Researcher: How does a helical binder cover exposed leucine, methionine and aromatic side chains while also accommodating the charges and backbone groups between them? That is the problem at this site on a GPW/gp25 family protein from Jatrophihabitans sp.

The target sequence is: EDLDRSIRMVLLTAPGERLMRPDFGCRIWDLLFEPVTGNLLGLIAEAVRDSLARWEPRIVVDDVQPVIDADDAALIRITISYRVRVTNDRRNLVYPFYVIPHEPEV

The starting minibinder, of 84 residues, is: SKEIERILEDQEREMSETLNSNLSAKEKERKFIEIYKESLKKIHEYQQKYAVGSVEGLLEVESALEKTHDKYVKYKKLLKEQNQ

Here is the predicted structure of the unmutated complex.
């Protein structure tokens, strides 16, 4: 519960939002407003992985798998698989990321 | 917050006006995407200016993002119904 809240705080914060830690947060917001052809999901996964590695040292991120919802092109479900360093417990978090749809897709 | 409420109210108003306009279905759909994009930008700007390191502030933004997305989905459905 505490780790889940911390992870969500990192992902919801854009860099520059915290005056005392301007580099804290996640770059995924930059991806929302820029057309990114090709590897958008890969860029999301990289941004999430980088921010959590930097800002949540209590976990080891095993995998970040963003998937566009099958019925909602404006929703990317980001599954984050991680282990708690102290206990080695394995956990998952599904984070919804709301994006600008590119419909109709060819 | 009052800023978030205003963003959501503006989105609702603009999407409703678009649905009831004389634009073609394709033009209405494109305008829905534009309105949704602008609402997301405004929420992002609010985060950058006023977000504090509080759980309550971040939960408010999280809820706003969900609400603006839900409005977009709602109006897409209404447009589909209008053009049956």
């Amino acid at each position: 519960e505490d780790l889940d809240r911390s992870i969500r705080m990192v992902l919801l914060t854009a860099p520059g939002e915290r005056l005392m830690r301007p580099d804290f947060g996640c770059r995924i917001w930059d991806l929302l407003f820029e057309p990114v052809t090709g590897n958008l999901l890969g860029l999301i996964a990289e941004a999430v992985r980088d921010s959590l590695a930097r800002w949540e040292p209590r976990i080891v991120v095993d995998d970040v798998q963003p998937v566009i919802d099958a019925d909602d092109a404006a929703l990317i479900r980001i599954t984050i698989s991680y282990r708690v360093r102290v206990t080695n417990d394995r956990r998952n978090l599904v984070y919804p990321f709301y994006v600008i749809p590119h419909e109709p897709e060819v | 917050s009052k800023e978030i409420e205003r963003i959501l109210e503006d989105q609702e108003r603009e999407m409703s006006e678009t649905l009831n306009s004389n634009l073609s279905a394709k033009e209405k759909e494109r305008k829905f995407i534009e309105i949704y994009k602008e609402s997301l930008k405004k929420i992002h700007e609010y985060q950058q200016k006023y977000a504090v390191g509080s759980v309550e502030g971040l939960l408010e933004v999280e809820s706003a993002l969900e609400k603006t997305h839900d409005k977009y989905v709602k109006y897409k459905k209404l447009l589909k119904e209008q053009n049956q």

Modeller: Everything I say about structure and binding comes from computational predictions, not measurements. The binder meets the target with its second and third helices. Helix 2 runs from the target's I100 and P101 past F33 and W29 to E17, while helix 3 lies against the target's R8, M9, L12, A74 and Y98.

Researcher: What's the verdict on E66M in the binder?

Modeller: Neutral. Predicted binding is about unchanged. On helix 3, glutamate and methionine both rest against the target's Y98, so a more hydrophobic side chain seems to add little there. The starting design remains the running best.

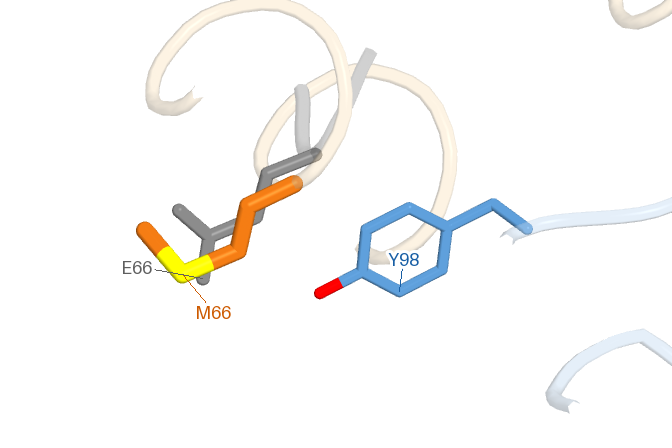
E66M beside the target's Y98, with the old side chain in gray, the new one in orange and the target residue in blue. The close-ups each come from a single predicted structure, whose polar contacts are dashed; a bond that most other predictions lack is treated as absent in the text.

Researcher: Does K41E improve affinity for the target?

Modeller: No, computed affinity is steady, and K41 stays. Either residue leans from helix 2 onto the target's F33, probably through its methylene groups, which would explain why reversing the charge matters little. Some contacts shift elsewhere, including loss of the hydrogen bond from binder Y36 to the target's V99 backbone.

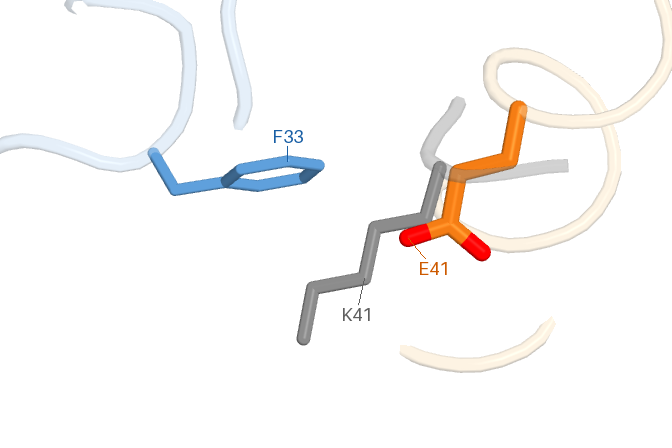
K41E beside the target's F33.

Researcher: Is the E62Q design a stronger binder than the running best, or a weaker one?

Modeller: Neither; it is predicted to bind equivalently, so E62 stays. This helix 3 glutamate forms a salt bridge with the target's R8, whereas glutamine settles against the target's L12. The charge pair appears dispensable here, perhaps because the new contact compensates.

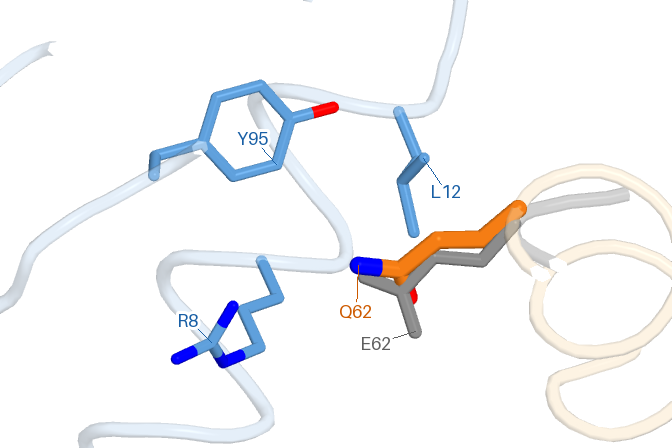
E62Q with the target's R8, L12 and Y95.

Researcher: What's the verdict on Q47Y?

Modeller: Favourable: predicted binding improves. The helix 2 glutamine hydrogen-bonds to the target's E17 and L12 backbone. Tyrosine gives up those bonds and lies against the target's L12 and T13, while binder E62 gains contact with the target's R8. Covering that patch with a ring may be worth more than polar bonds for which water competes. Q47Y is carried forward.

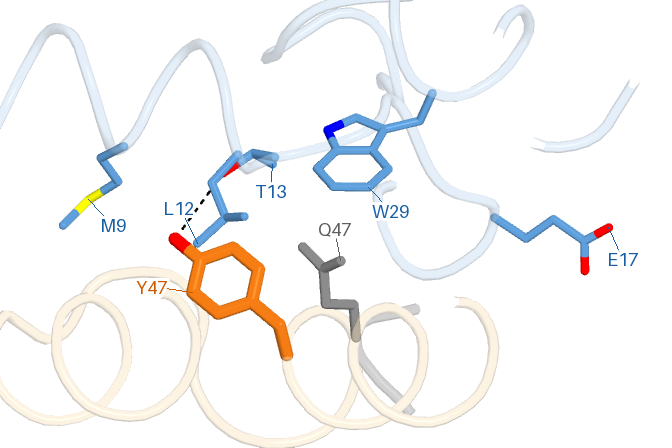
Q47Y among the target's M9, L12, T13, E17 and W29.

Researcher: Can you tell me whether H44I improves affinity?

Modeller: No, modelled affinity drops, and H44 is retained. Both side chains reach from helix 2 to the target's W29, so the contacts don't explain the loss. Histidine's flat, polar ring may suit this spot better than a branched hydrocarbon does.

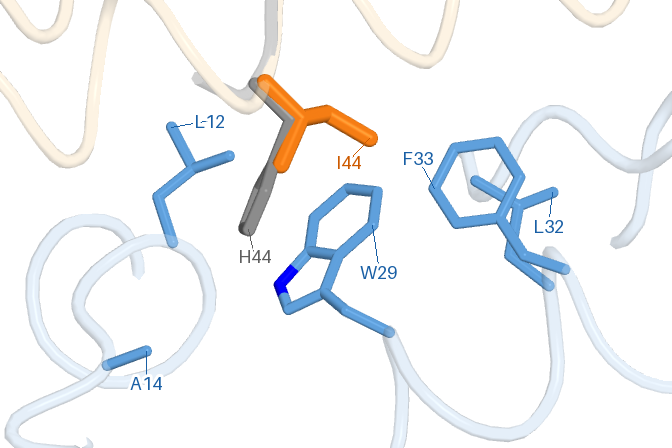
H44I with the target's L12, A14, W29, L32 and F33.

Researcher: Which better describes the E45D design, stronger or weaker?

Modeller: A stronger binder, by prediction. Neither glutamate nor aspartate at this helix 2 position keeps any contact with the target, so the interface offers no explanation. E45D joins Q47Y in the running best.

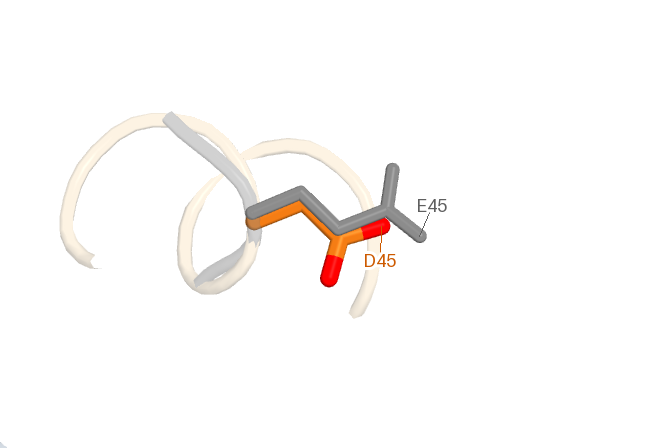
E45D, with no target residue close enough to be drawn.

Researcher: And the verdict on R30G?

Modeller: Neutral, with expected binding unchanged. Neither residue engages the target consistently. Glycine often destabilises helices, but no penalty is apparent at this point in helix 2. R30 stays.

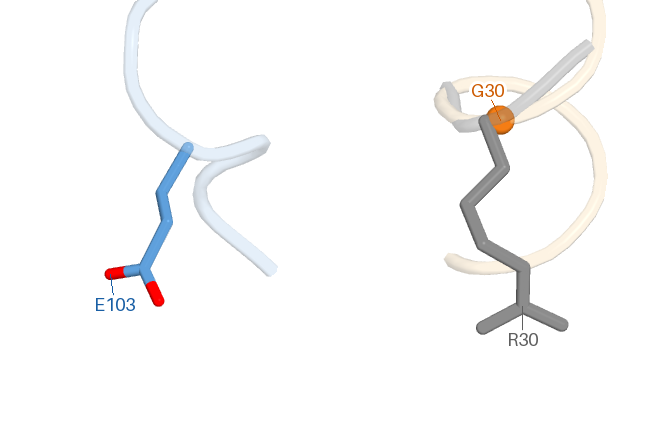
R30G near the target's E103.

Researcher: Does E29R raise affinity?

Modeller: No, predicted affinity holds steady, and the substitution is set aside. It reverses a charge on helix 2, but neither side chain finds a lasting partner on the target.

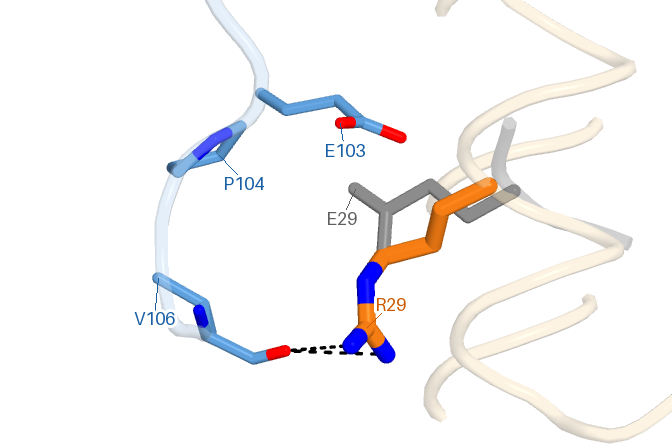
E29R near the target's E103, P104 and V106.

Researcher: Is R30Q/L40V/E66A stronger or weaker than the running best?

Modeller: A weaker binder in the predictions, so none of these is kept. Binder L40, on helix 2, contacts the target's F33; the shorter valine meets I100 instead. Binder Q30 only grazes the target's P104, and A66 still touches the target's Y98. Elsewhere, binder Y36 loses its backbone hydrogen bond, and binder V52 and L65 part from the target's T13 and Y98, respectively. Other substitutions at 30 and 66 are tolerated, which makes L40V a suspect, but no design isolates it.

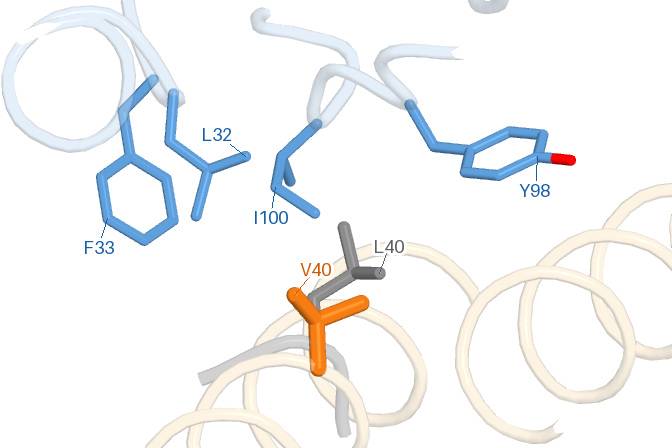
L40V with the target's L32, F33, Y98 and I100.

Researcher: What's the verdict on K49M/E62S/L65V?

Modeller: Unfavourable, with far weaker predicted binding. On helix 3, L65 spans the target's W29 and Y98, but valine reaches only Y98. Serine at 62 exchanges the salt bridge to the target's R8 for contact with L12, and position 49 stays off the interface. Binder H44 and Y47 also lose the hydrogen bonds they make in the running best to the target's L12 backbone and T13. Shortening neighbouring side chains may loosen both helices' grip, though their effects can't be separated. The running best stands.

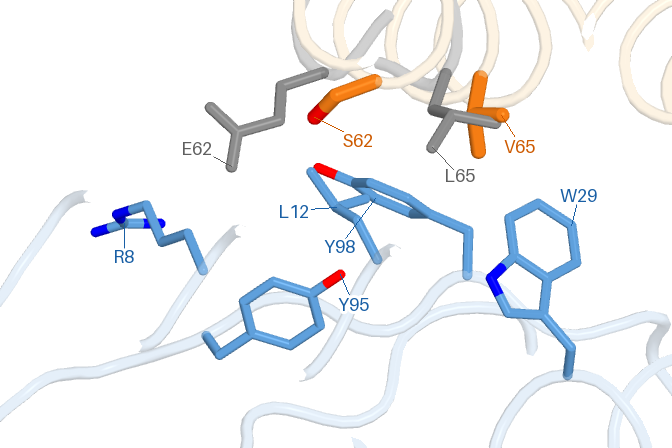
L65V and E62S with the target's R8, L12, W29, Y95 and Y98.

Researcher: Does Y36W/L58Q/E66D improve affinity?

Modeller: No, computed affinity drops sharply, and the design is discarded. Tryptophan at 36 reaches the target's A74 and Y98 but loses the hydrogen bond to the V99 backbone. Binder L58 nestles among the target's R5, R8, M9 and L12; glutamine keeps only M9 and a hydrogen bond to the R5 backbone. Binder D66 hydrogen-bonds to the target's Y98, while E62 loses its salt bridge. Putting an amide in leucine's largely nonpolar seat is a plausible cost, but any of the substitutions could contribute.

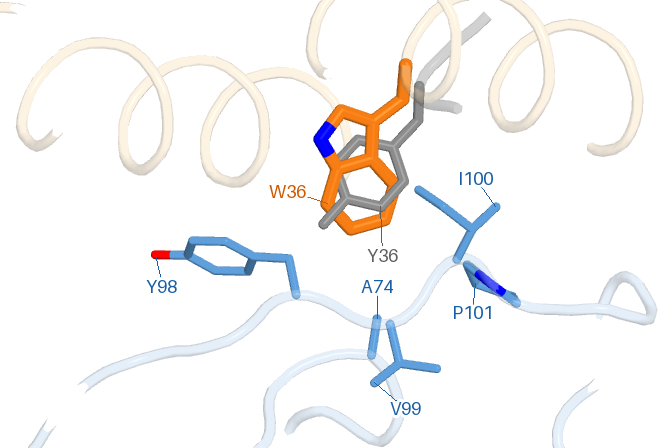
Y36W with the target's A74, Y98, V99, I100 and P101.

Researcher: Which describes I33E/H44Q/E62Q, stronger or weaker?

Modeller: Far weaker, as predicted, and it isn't kept. In the running best, I33 brushes the target's I100, H44 touches the target's A14 and W29 and bonds to its L12 backbone, and E62 pairs with its R8. The variant can't be placed reliably on the target, so its contacts are unknown. E62Q alone is neutral in the starting design, which points towards the other substitutions or the combination.

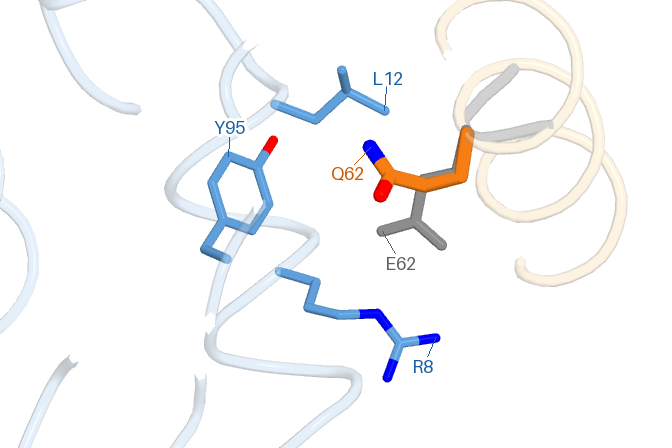
E62Q, laid onto the earlier design's pose, with the target's R8, L12 and Y95.

Researcher: What's the verdict on A51G?

Modeller: Neutral. Modelled binding is much the same. At the end of helix 2, neither alanine nor glycine holds onto the target, so the methyl group seems to contribute little. The running best is unchanged.

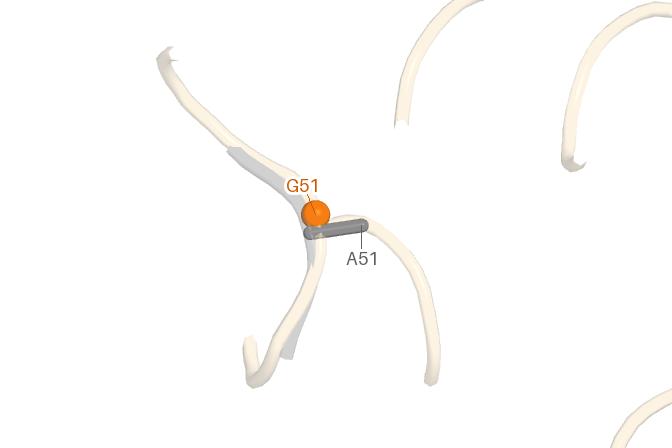
A51G, with no target residue near enough to show.

Researcher: Does E29R/A51G/E66K improve affinity?

Modeller: Yes, predicted affinity improves, and all three are carried forward. Binder positions 29 and 51 still lack stable target contacts, and lysine at 66 lies against the target's Y98 as glutamate does. E29R and A51G are each neutral alone, but E66K isn't isolated, so the gain belongs to the set. The contacts don't account for it; a more positive binder might simply suit this acidic target.

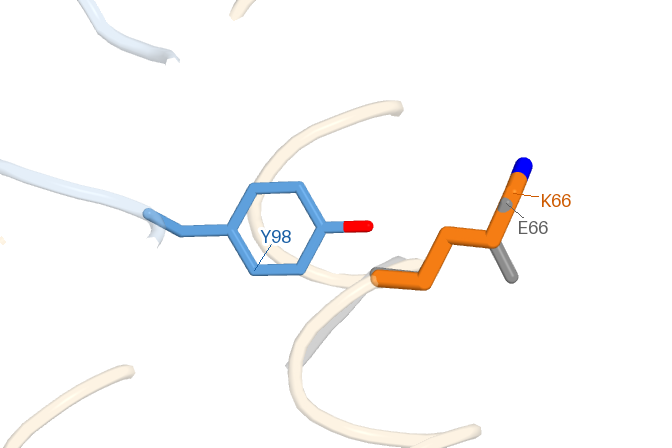
E66K beside the target's Y98.

Researcher: Is the Y47E design stronger or weaker than the running best?

Modeller: A much weaker binder, by prediction, so Y47 stays. The tyrosine covers the target's L12 and T13 and hydrogen-bonds to T13. With glutamate, no dependable bound arrangement emerges. Losing the ring and bringing a negative charge near the target's E17 could both hurt.

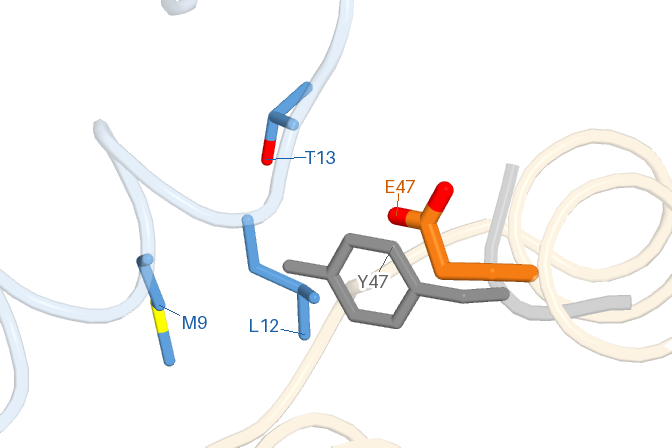
Y47E, laid onto the earlier design's pose, with the target's M9, L12 and T13.

Researcher: What's the verdict on E62D?

Modeller: Unfavourable, with far weaker computed binding. Aspartate keeps the charge but is a methylene shorter, and it only skims the target's R8 and L12, without the salt bridge. Binder Y47 also loses hold of the target's T13, although binder Q48 gains contacts with the target's L12 and E17. Since glutamine is tolerated in the starting design, reach may matter more than charge. E62 is retained.

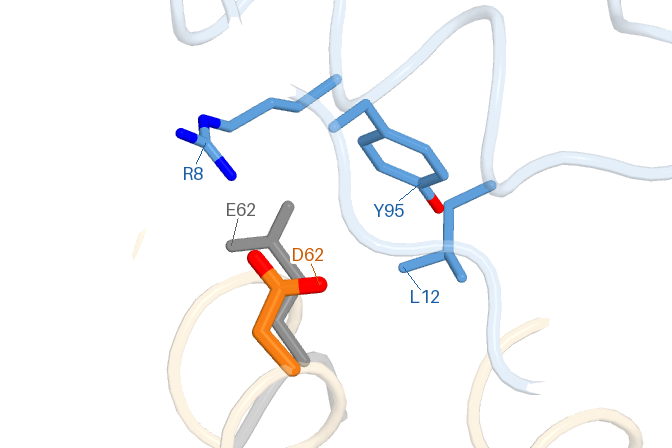
E62D with the target's R8, L12 and Y95.

Researcher: Does Y36F improve affinity?

Modeller: No, expected affinity is steady, and Y36 stays. Phenylalanine lacks the hydroxyl that bonds to the target's V99 backbone, but still rests on I100 and P101. That suggests the ring does most of the work.

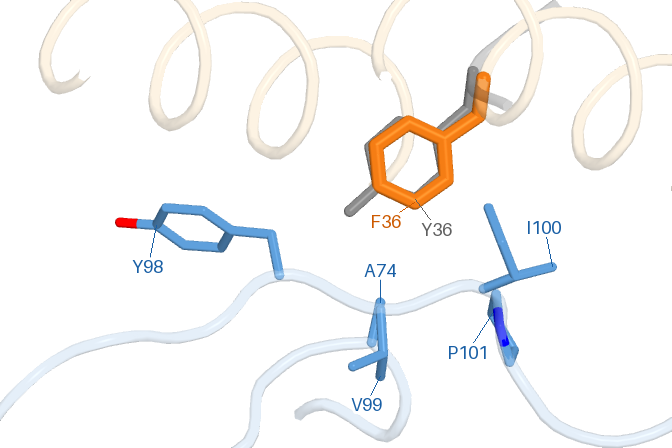
Y36F with the target's A74, Y98, V99, I100 and P101.

Researcher: Which design is best overall?

Modeller: The one carrying E29R/E45D/Q47Y/A51G/E66K. It is predicted to bind far better than the start, with a confidently modelled interface.

Its sequence is: SKEIERILEDQEREMSETLNSNLSAKEKRRKFIEIYKESLKKIHDYYQKYGVGSVEGLLEVESALKKTHDKYVKYKKLLKEQNQ

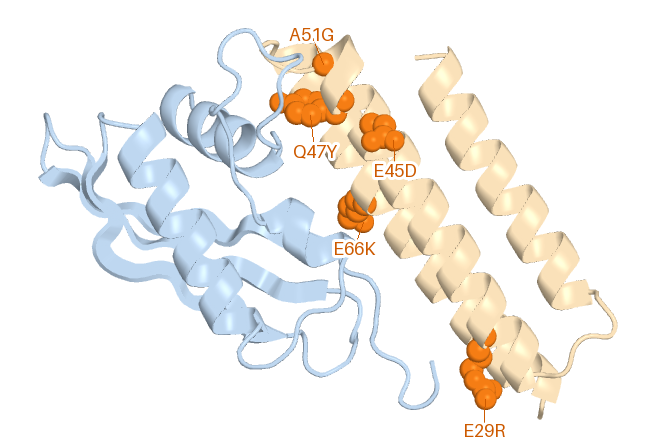
The whole final complex, with the target in pale blue, the binder in pale orange and the side chains that differ from the start as orange spheres.

Researcher: What does this target want from a binder?

Modeller: The predictions favour rings and leucines along two helices, with polar contacts around them. On binder helix 2, that means tyrosine at 47 over the target's L12 and T13, histidine at 44 against its W29, and tyrosine or phenylalanine at 36 over its I100 and P101. On helix 3, position 62 favours a side chain of glutamate's length near the target's R8.

Leucine looks preferable at binder positions 40, 58 and 65, facing the target's F33, its M9 and L12, and its W29 and Y98, respectively, although that evidence comes from combined substitutions. Binder H69 and Y72 extend the interface around the target's A74, but are untested. Binder positions 41 and 66 accept either charge.

The predictions argue against shortening 62, placing an acid at 47 or putting isoleucine at 44, and, less certainly, against making those leucines smaller or polar.